Client: The target is peroxiredoxin from Saccharibacter: MSVLMYDVGITLSDCSWERHHHAFTLACSFLALNRSVLIFAGGRSVLTLSEKMEGLDGALSDDLLKARQIPSLRELRDAIISLGGAFMACETGMKMAGLSSDDLMAGIRVRGMVSFLTEVGSHPIMTL

The starting nanobody, numbered sequentially along its chain, is: EVQLVESGGGLVQAGGSLRLSCVASGITSSLWFMAWYRQPPGNERDWVATIFQEAAKYADSVKGRFTVSRDNAKNTLYLQMNSLEPEDTATYYCWDLSNKIWGQGTLVTVSS

Computed backbone of the complex, before any changes:
């Protein structure tokens, strides 16, 4: 039996800003409850892992988020990393989004679904 | 811009308590993602605690003795420090992970 690294896996496959905002909040909540989490960004979800974080559907403006005291998606991403969560970018998703590894934030591994499944093992996986 | 001002530091005897405050001003949000760090004399800054929403994580050296809380109406983050030890002597900083801004720090000295 392989050593399991992450308590929960989360996979996403689109570029919806709101779906990612919810998913990243869920990931932060797992981490705050001392549950490790690995997020696999499939399809155009890889855009959320880019340094620029552009091209997301339905994004609320930074001004609106600040005015209503809502964390930005970038802030949630930074929180996940700070709390010990991890991300994987899907190799096929990178091609779909037209991204190269240089476009990603530092430390993001570009892998396939099998790598994600291996690192979650038999623990729960949620698709959002 | 966002500014963070720490206060509440001072001299306290070992076993005593202090409550530090970090007041945020500017366009900042509700202090939803904040951290406390400390810098002992002659050393680098060490992580003390992080707060996200209603949950907090603590460095092992302070677990059970320190508690982070916040009052969003006052835009203030608190660090309650109990059972202080001389090793807790440091300048304490709040860190806003959202805006990536440090406060100016408040000195805590714990005497034996």
């Amino acid at each position: 039996m392989s050593v399991l690294m992450y308590d929960v896996g989360i996979t996403l496959s689109d570029c919806s800003w709101e779906r990612h905002h919810h998913a990243f909040t869920l990931a932060c909540s797992f981490l705050a409850l001392n549950r490790s989490v690995l997020i696999f960004a499939g399809g155009r979800s890889v855009l959320t892992l880019s340094e620029k974080m552009e091209g997301l559907d339905g994004a609320l403006s930074d001004d609106l988020l600040k005015a209503r005291q809502i964390p930005s998606l970038r802030e949630l991403r930074d929180a996940i990393i700070s709390l010990g969560g991890a991300f994987m970018a899907c190799e096929t998703g990178m091609k779909m989004a037209g991204l190269s590894s240089d476009d990603l934030m530092a430390g993001i591994r570009v892998r396939g679904m099998v790598s994600f499944l291996t690192e979650v093992g038999s623990h729960p996986i949620m698709t959002l | 811009e966002v500014q963070l001002v720490e206060s509440g530091g001072g001299l306290v005897q070992a076993g005593g308590s202090l409550r530090l405050s970090c007041v945020a001003s500017g366009i900042t949000s509700s202090l939803w993602f904040m951290a406390w760090y400390r810098q002992p004399p002659g050393n680098e800054r060490d992580w003390v605690a992080t707060i996200f929403q209603e949950a907090a994580k603590y460095a092992d050296s302070v677990k059970g003795r320190f508690t982070v809380s916040r009052d969003n109406a006052k835009n203030t983050l608190y660090l309650q420090m109990n059972s202080l030890e001389p090793e807790d002597t440091a300048t304490y900083y709040c860190w806003d992970l959202s805006n990536k801004i440090w406060g100016q720090g408040t000195l805590v000295t714990v005497s034996s």

Consultant: All the structures and effects here are computed, from an assessment of each predicted interface, and none is measured.

Client: The first mutant changes F to N at position 33 and L to Y at position 97. How does it fare?

Consultant: It is predicted to be deleterious. The binder's F33, in CDR1, lies against target A79 and S82, while L97, in CDR3, only grazes S82. The mutant has no reliable placement. Losing the ring's nonpolar surface may matter, but either mutation could be responsible.

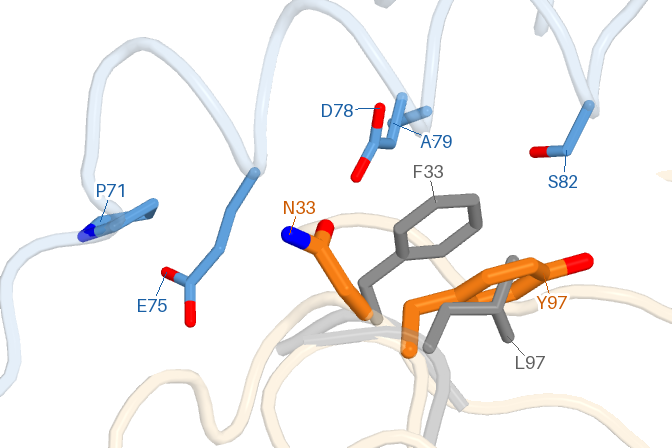
F to N at 33 and L to Y at 97 near target A79 and S82, with old side chains gray, new ones orange and target residues blue. Only one of the repeated predictions is pictured each time, with dashes for its possible hydrogen bonds; the text goes by what most predictions agree on, which may be fewer bonds.

Client: What about S to G at position 98?

Consultant: That is predicted to be neutral. This CDR3 serine rests against target E75, which glycine hardly reaches. Elsewhere, binder F52 trades target L76 for S29 and A32, and binder K57 loses its hydrogen bond to the target's L83 backbone. The changes may cancel out, and the incumbent keeps serine.

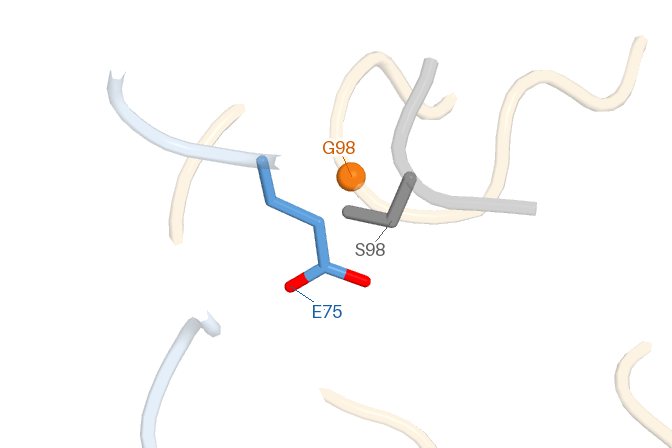
S to G at 98, beside target E75.

Client: And L to I at position 97?

Consultant: Computed binding is about level, so leucine stays. Exchanging similar hydrophobic side chains at a marginal contact with target S82 might well matter little, though the mutant's placement is uncertain, which leaves some doubt.

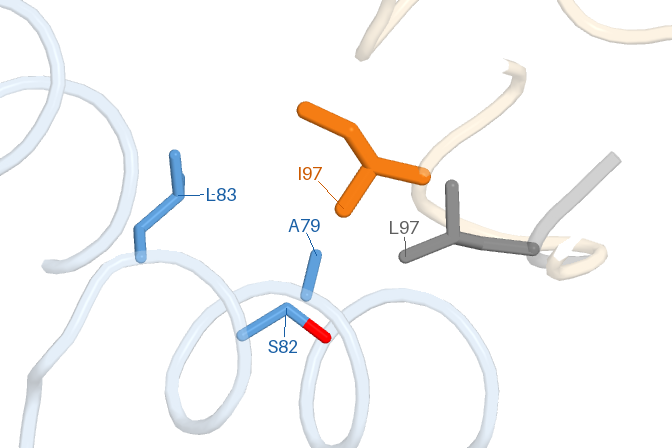
L to I at 97, with target A79, S82 and L83.

Client: Take I to P at position 27, F to Y at 33, F to I at 52 and S to K at 98.

Consultant: This mutant underperforms in silico, with no dependable docking. Binder I27 has no stable contact, but the other three do, including F52 in CDR2, which sits against target C28, L76 and A79. Isoleucine may cover that nonpolar patch less well, although no mutation can be singled out.

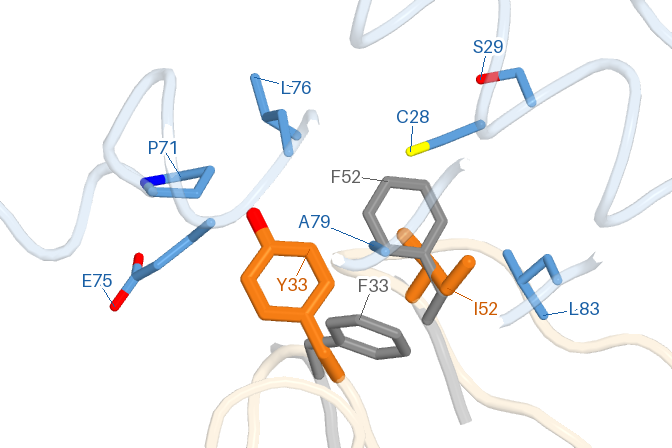
F to Y at 33 and F to I at 52, with target residues including C28, L76 and A79.

Client: How about I to Q at position 27 with F to R at 33?

Consultant: Computed binding goes down, and no clear arrangement emerges. Since binder I27 makes no lasting contact, suspicion falls on the flexible, charged arginine replacing a ring against target A79 and S82. That is only an inference from a double mutant.

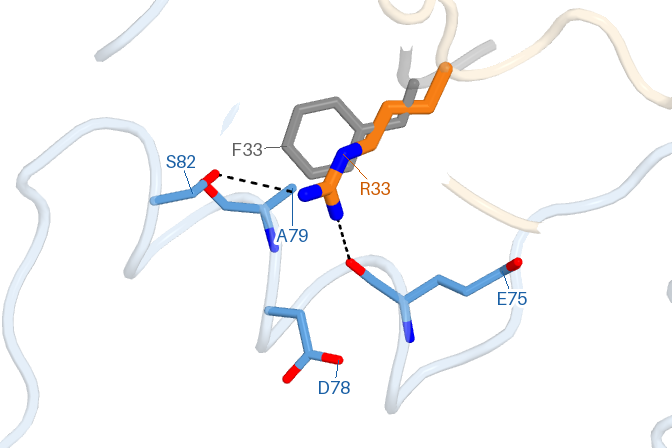
F to R at 33, near target E75, D78, A79 and S82.

Client: What does A to L at position 56 do?

Consultant: It is predicted to boost binding, and becomes the incumbent. The alanine in CDR2 has no consistent contact, and leucine merely brushes target L83, but the nanobody shifts. Binder F33 gains contact with target E75, F52 with P71, and A55 with L83, while K57 loses its hydrogen bond to the L83 backbone. The benefit probably comes from this reseating.

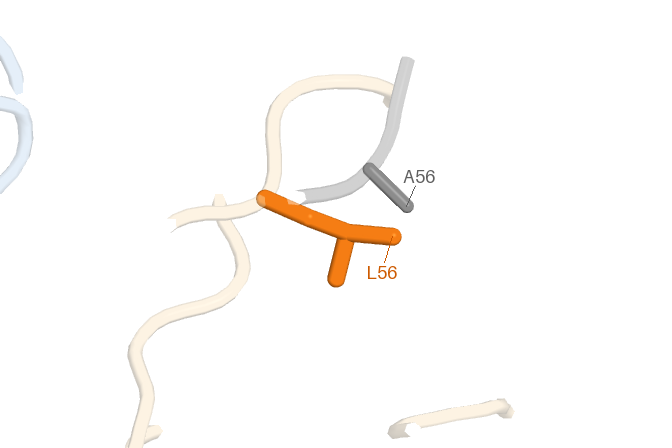
A to L at 56, with no target residue near enough to draw.

Client: And T to I at position 50?

Consultant: The mutation is predicted to be deleterious. This CDR2 threonine now sits against target S82, and with isoleucine the model cannot settle on a complex. Isoleucine is larger and lacks a hydroxyl, so it plausibly suits a small polar neighbour less well.

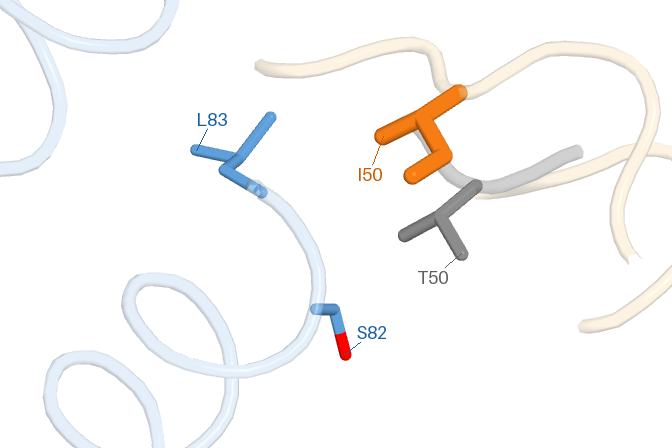
T to I at 50, beside target S82 and L83.

Client: What happens with A to E at position 55 and K to F at 57?

Consultant: Computed binding falls sharply, leaving no trustworthy placement. Binder A55 nestles against target A32 and L83, a nonpolar spot likely to disfavor a longer, charged glutamate. Binder K57 lies along L83, where a rigid ring may fit poorly. Either or both could explain the drop.

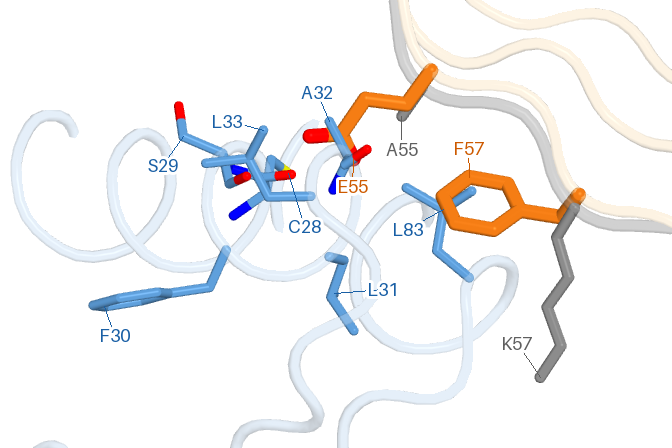
A to E at 55 and K to F at 57, overlaid on the earlier design's pose near target A32 and L83.

Client: Now L to S at position 56, with L to Y at 97?

Consultant: The pair is predicted to diminish binding, and the docking becomes uncertain. The two leucines only skim target L83 and S82, respectively. Serine may undo the reseating that came with binder L56, or tyrosine may be too bulky, but neither is isolated here.

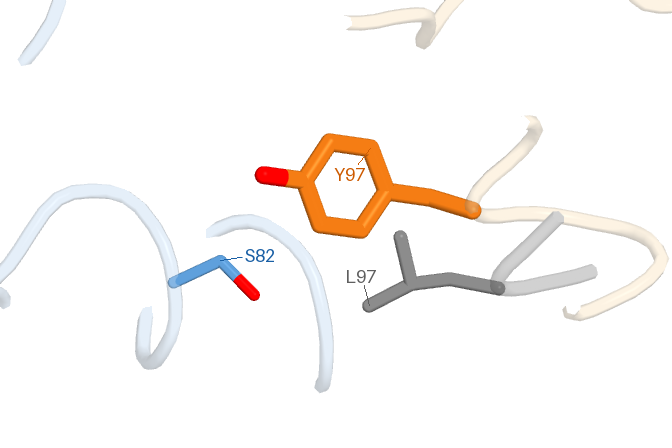
L to Y at 97, near target S82.

Client: What about L to F at position 31?

Consultant: It makes no appreciable difference in silico. Neither side chain at this CDR1 position holds a contact with the target, though binder F33 loses touch with target E75. The incumbent is unchanged.

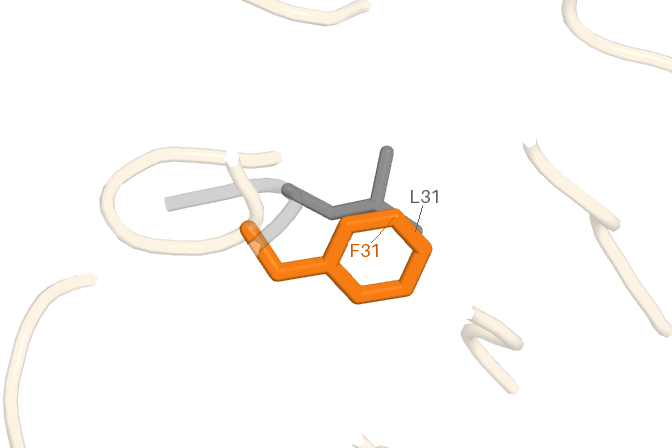
L to F at 31, with no target residue within drawing range.

Client: Suppose L to F at position 31 comes with K to R at 57, Y to F at 58 and L to A at 97.

Consultant: That mutant outperforms by a wide margin in silico, and all four mutations carry forward. Where binder K57 simply lay against target L83, arginine contacts both L83 and G84 and hydrogen-bonds to the S82 backbone. Binder T50 also gains a hydrogen bond to S82 and contact with L83. Positions 31 and 58 remain without stable contacts, and 97 gives up its faint one.

Arginine's guanidinium group suits the backbone carbonyls exposed at the end of a helix, making it a plausible contributor, but the gain belongs to the set.

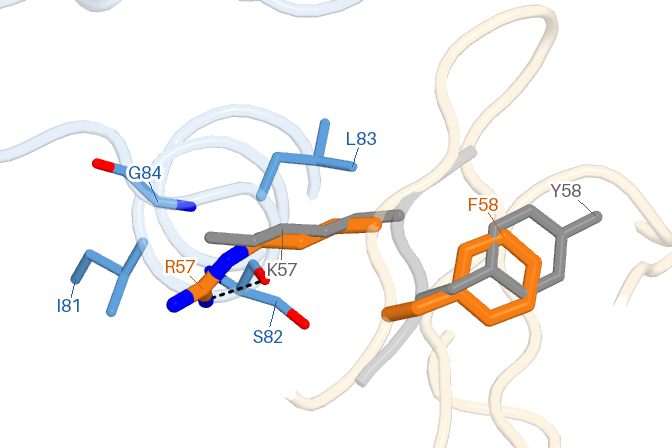
K to R at 57 and Y to F at 58, with target I81, S82, L83 and G84.

Client: What of W to T at position 32, R to F at 57, S to K at 98 and K to H at 100?

Consultant: Together they are predicted to be strongly deleterious, with no credible binding geometry. In the incumbent, W32 covers the target loop of Q69, I70 and P71, R57 bonds to the S82 backbone, S98 hydrogen-bonds to E75, and K100 just reaches D78. Threonine offers much less surface and phenylalanine cannot make arginine's bond, but too much changes to apportion blame.

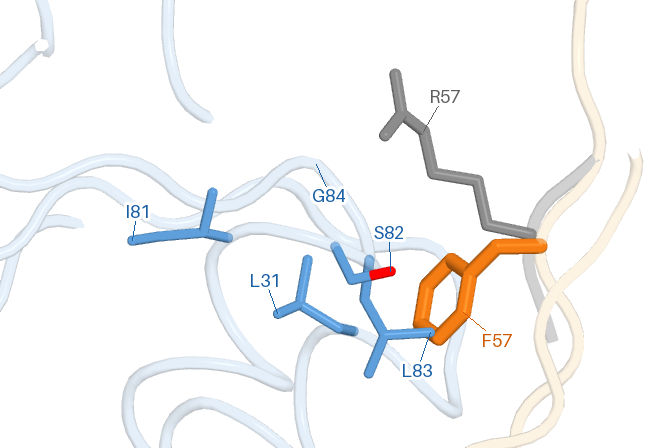
R to F at 57, overlaid on the earlier design's pose near target S82, L83 and G84.

Client: And T to I at position 28 with E to V at 54?

Consultant: Computed binding goes up, making this the incumbent. The contacts do not explain why: binder position 28 has no firm contact either way, 54 only grazes target A32 before and after, and binder T50 loses contact with target L83. Removing a charge near nonpolar A32 might help.

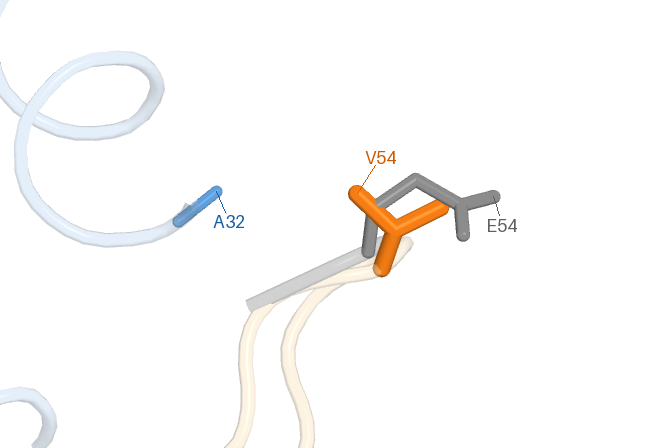
E to V at 54, near target A32.

Client: How does S to L at position 98 do?

Consultant: It underperforms heavily in silico. The serine hydrogen-bonds to target E75, whereas leucine cannot, and the mutant has no well-defined placement. Because glycine was tolerated in the starting design, the missing hydroxyl may not be the whole story. Hydrophobic bulk beside a carboxylate is a likely problem.

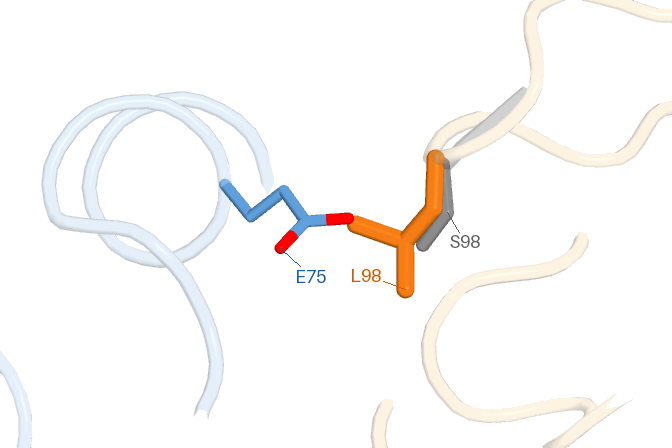
S to L at 98, overlaid on the earlier design's pose beside target E75.

Client: What about F to H at position 33?

Consultant: Histidine is predicted to diminish binding. The phenylalanine spans target E75, D78 and A79. Histidine keeps E75 and A79 and even adds a hydrogen bond to E75, but loses D78. The new bond apparently does not make up for a smaller, more polar ring.

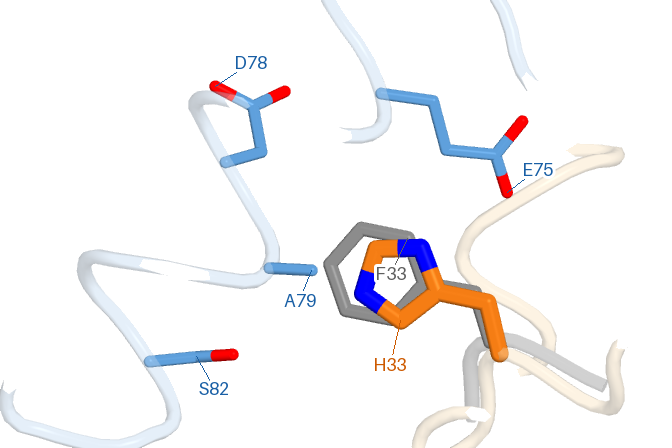
F to H at 33, with target E75, D78, A79 and S82.

Client: And F to E at position 31 with R to L at 57?

Consultant: Computed binding goes down steeply, and no convincing complex results. In the current incumbent, F31 does reach the target, lying against Q69, I70, P71 and E75. Glutamate would replace that ring with a negative charge near E75, while leucine at 57 cannot make arginine's bond to the S82 backbone. Both are plausible costs.

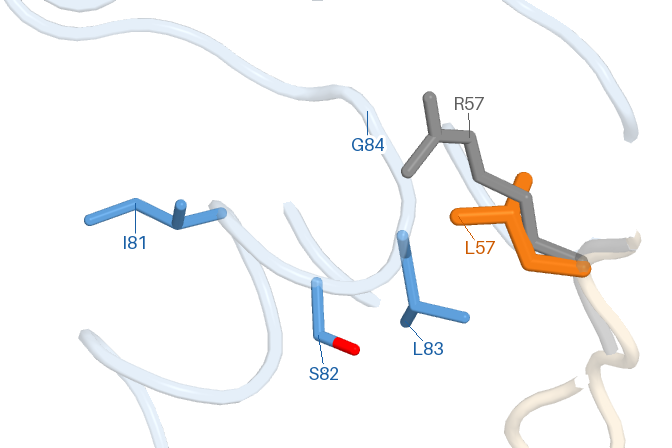
R to L at 57, overlaid on the earlier design's pose near target S82, L83 and G84.

Client: Which design comes out best overall?

Consultant: The incumbent with I28, F31, V54, L56, R57, F58 and A97. Its predicted binding is far better than the start's, and its interface is modelled with confidence: EVQLVESGGGLVQAGGSLRLSCVASGIISSFWFMAWYRQPPGNERDWVATIFQVALRFADSVKGRFTVSRDNAKNTLYLQMNSLEPEDTATYYCWDASNKIWGQGTLVTVSS

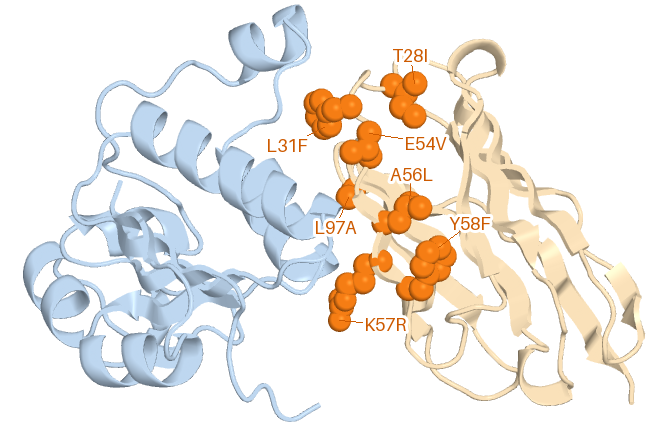
The final complex, with the target pale blue, the binder pale orange and side chains that differ from the start as orange spheres.

Client: So what does this target want from a binder?

Consultant: The predictions favor nonpolar rings flanked by hydrogen-bonding side chains. Binder F31 covers the target's Q69 to P71 loop and E75, F33 lies along E75, D78 and A79, and F52 meets C28, P71, L76, A79 and L83. Small A55 fits against target A32 and L83. Around them, binder S30 bonds to target Q69, T50 to S82, R57 to the S82 backbone, and S98 to E75. Leucine at binder position 56 helps, seemingly indirectly.

The clearest things to avoid, from single mutations, are hydrophobic bulk at binder positions 50 and 98 and histidine at 33. Combined mutations also argue, less firmly, against other polar replacements at 33, glutamate at 31 or 55, tyrosine at 97, and purely hydrophobic side chains at 57.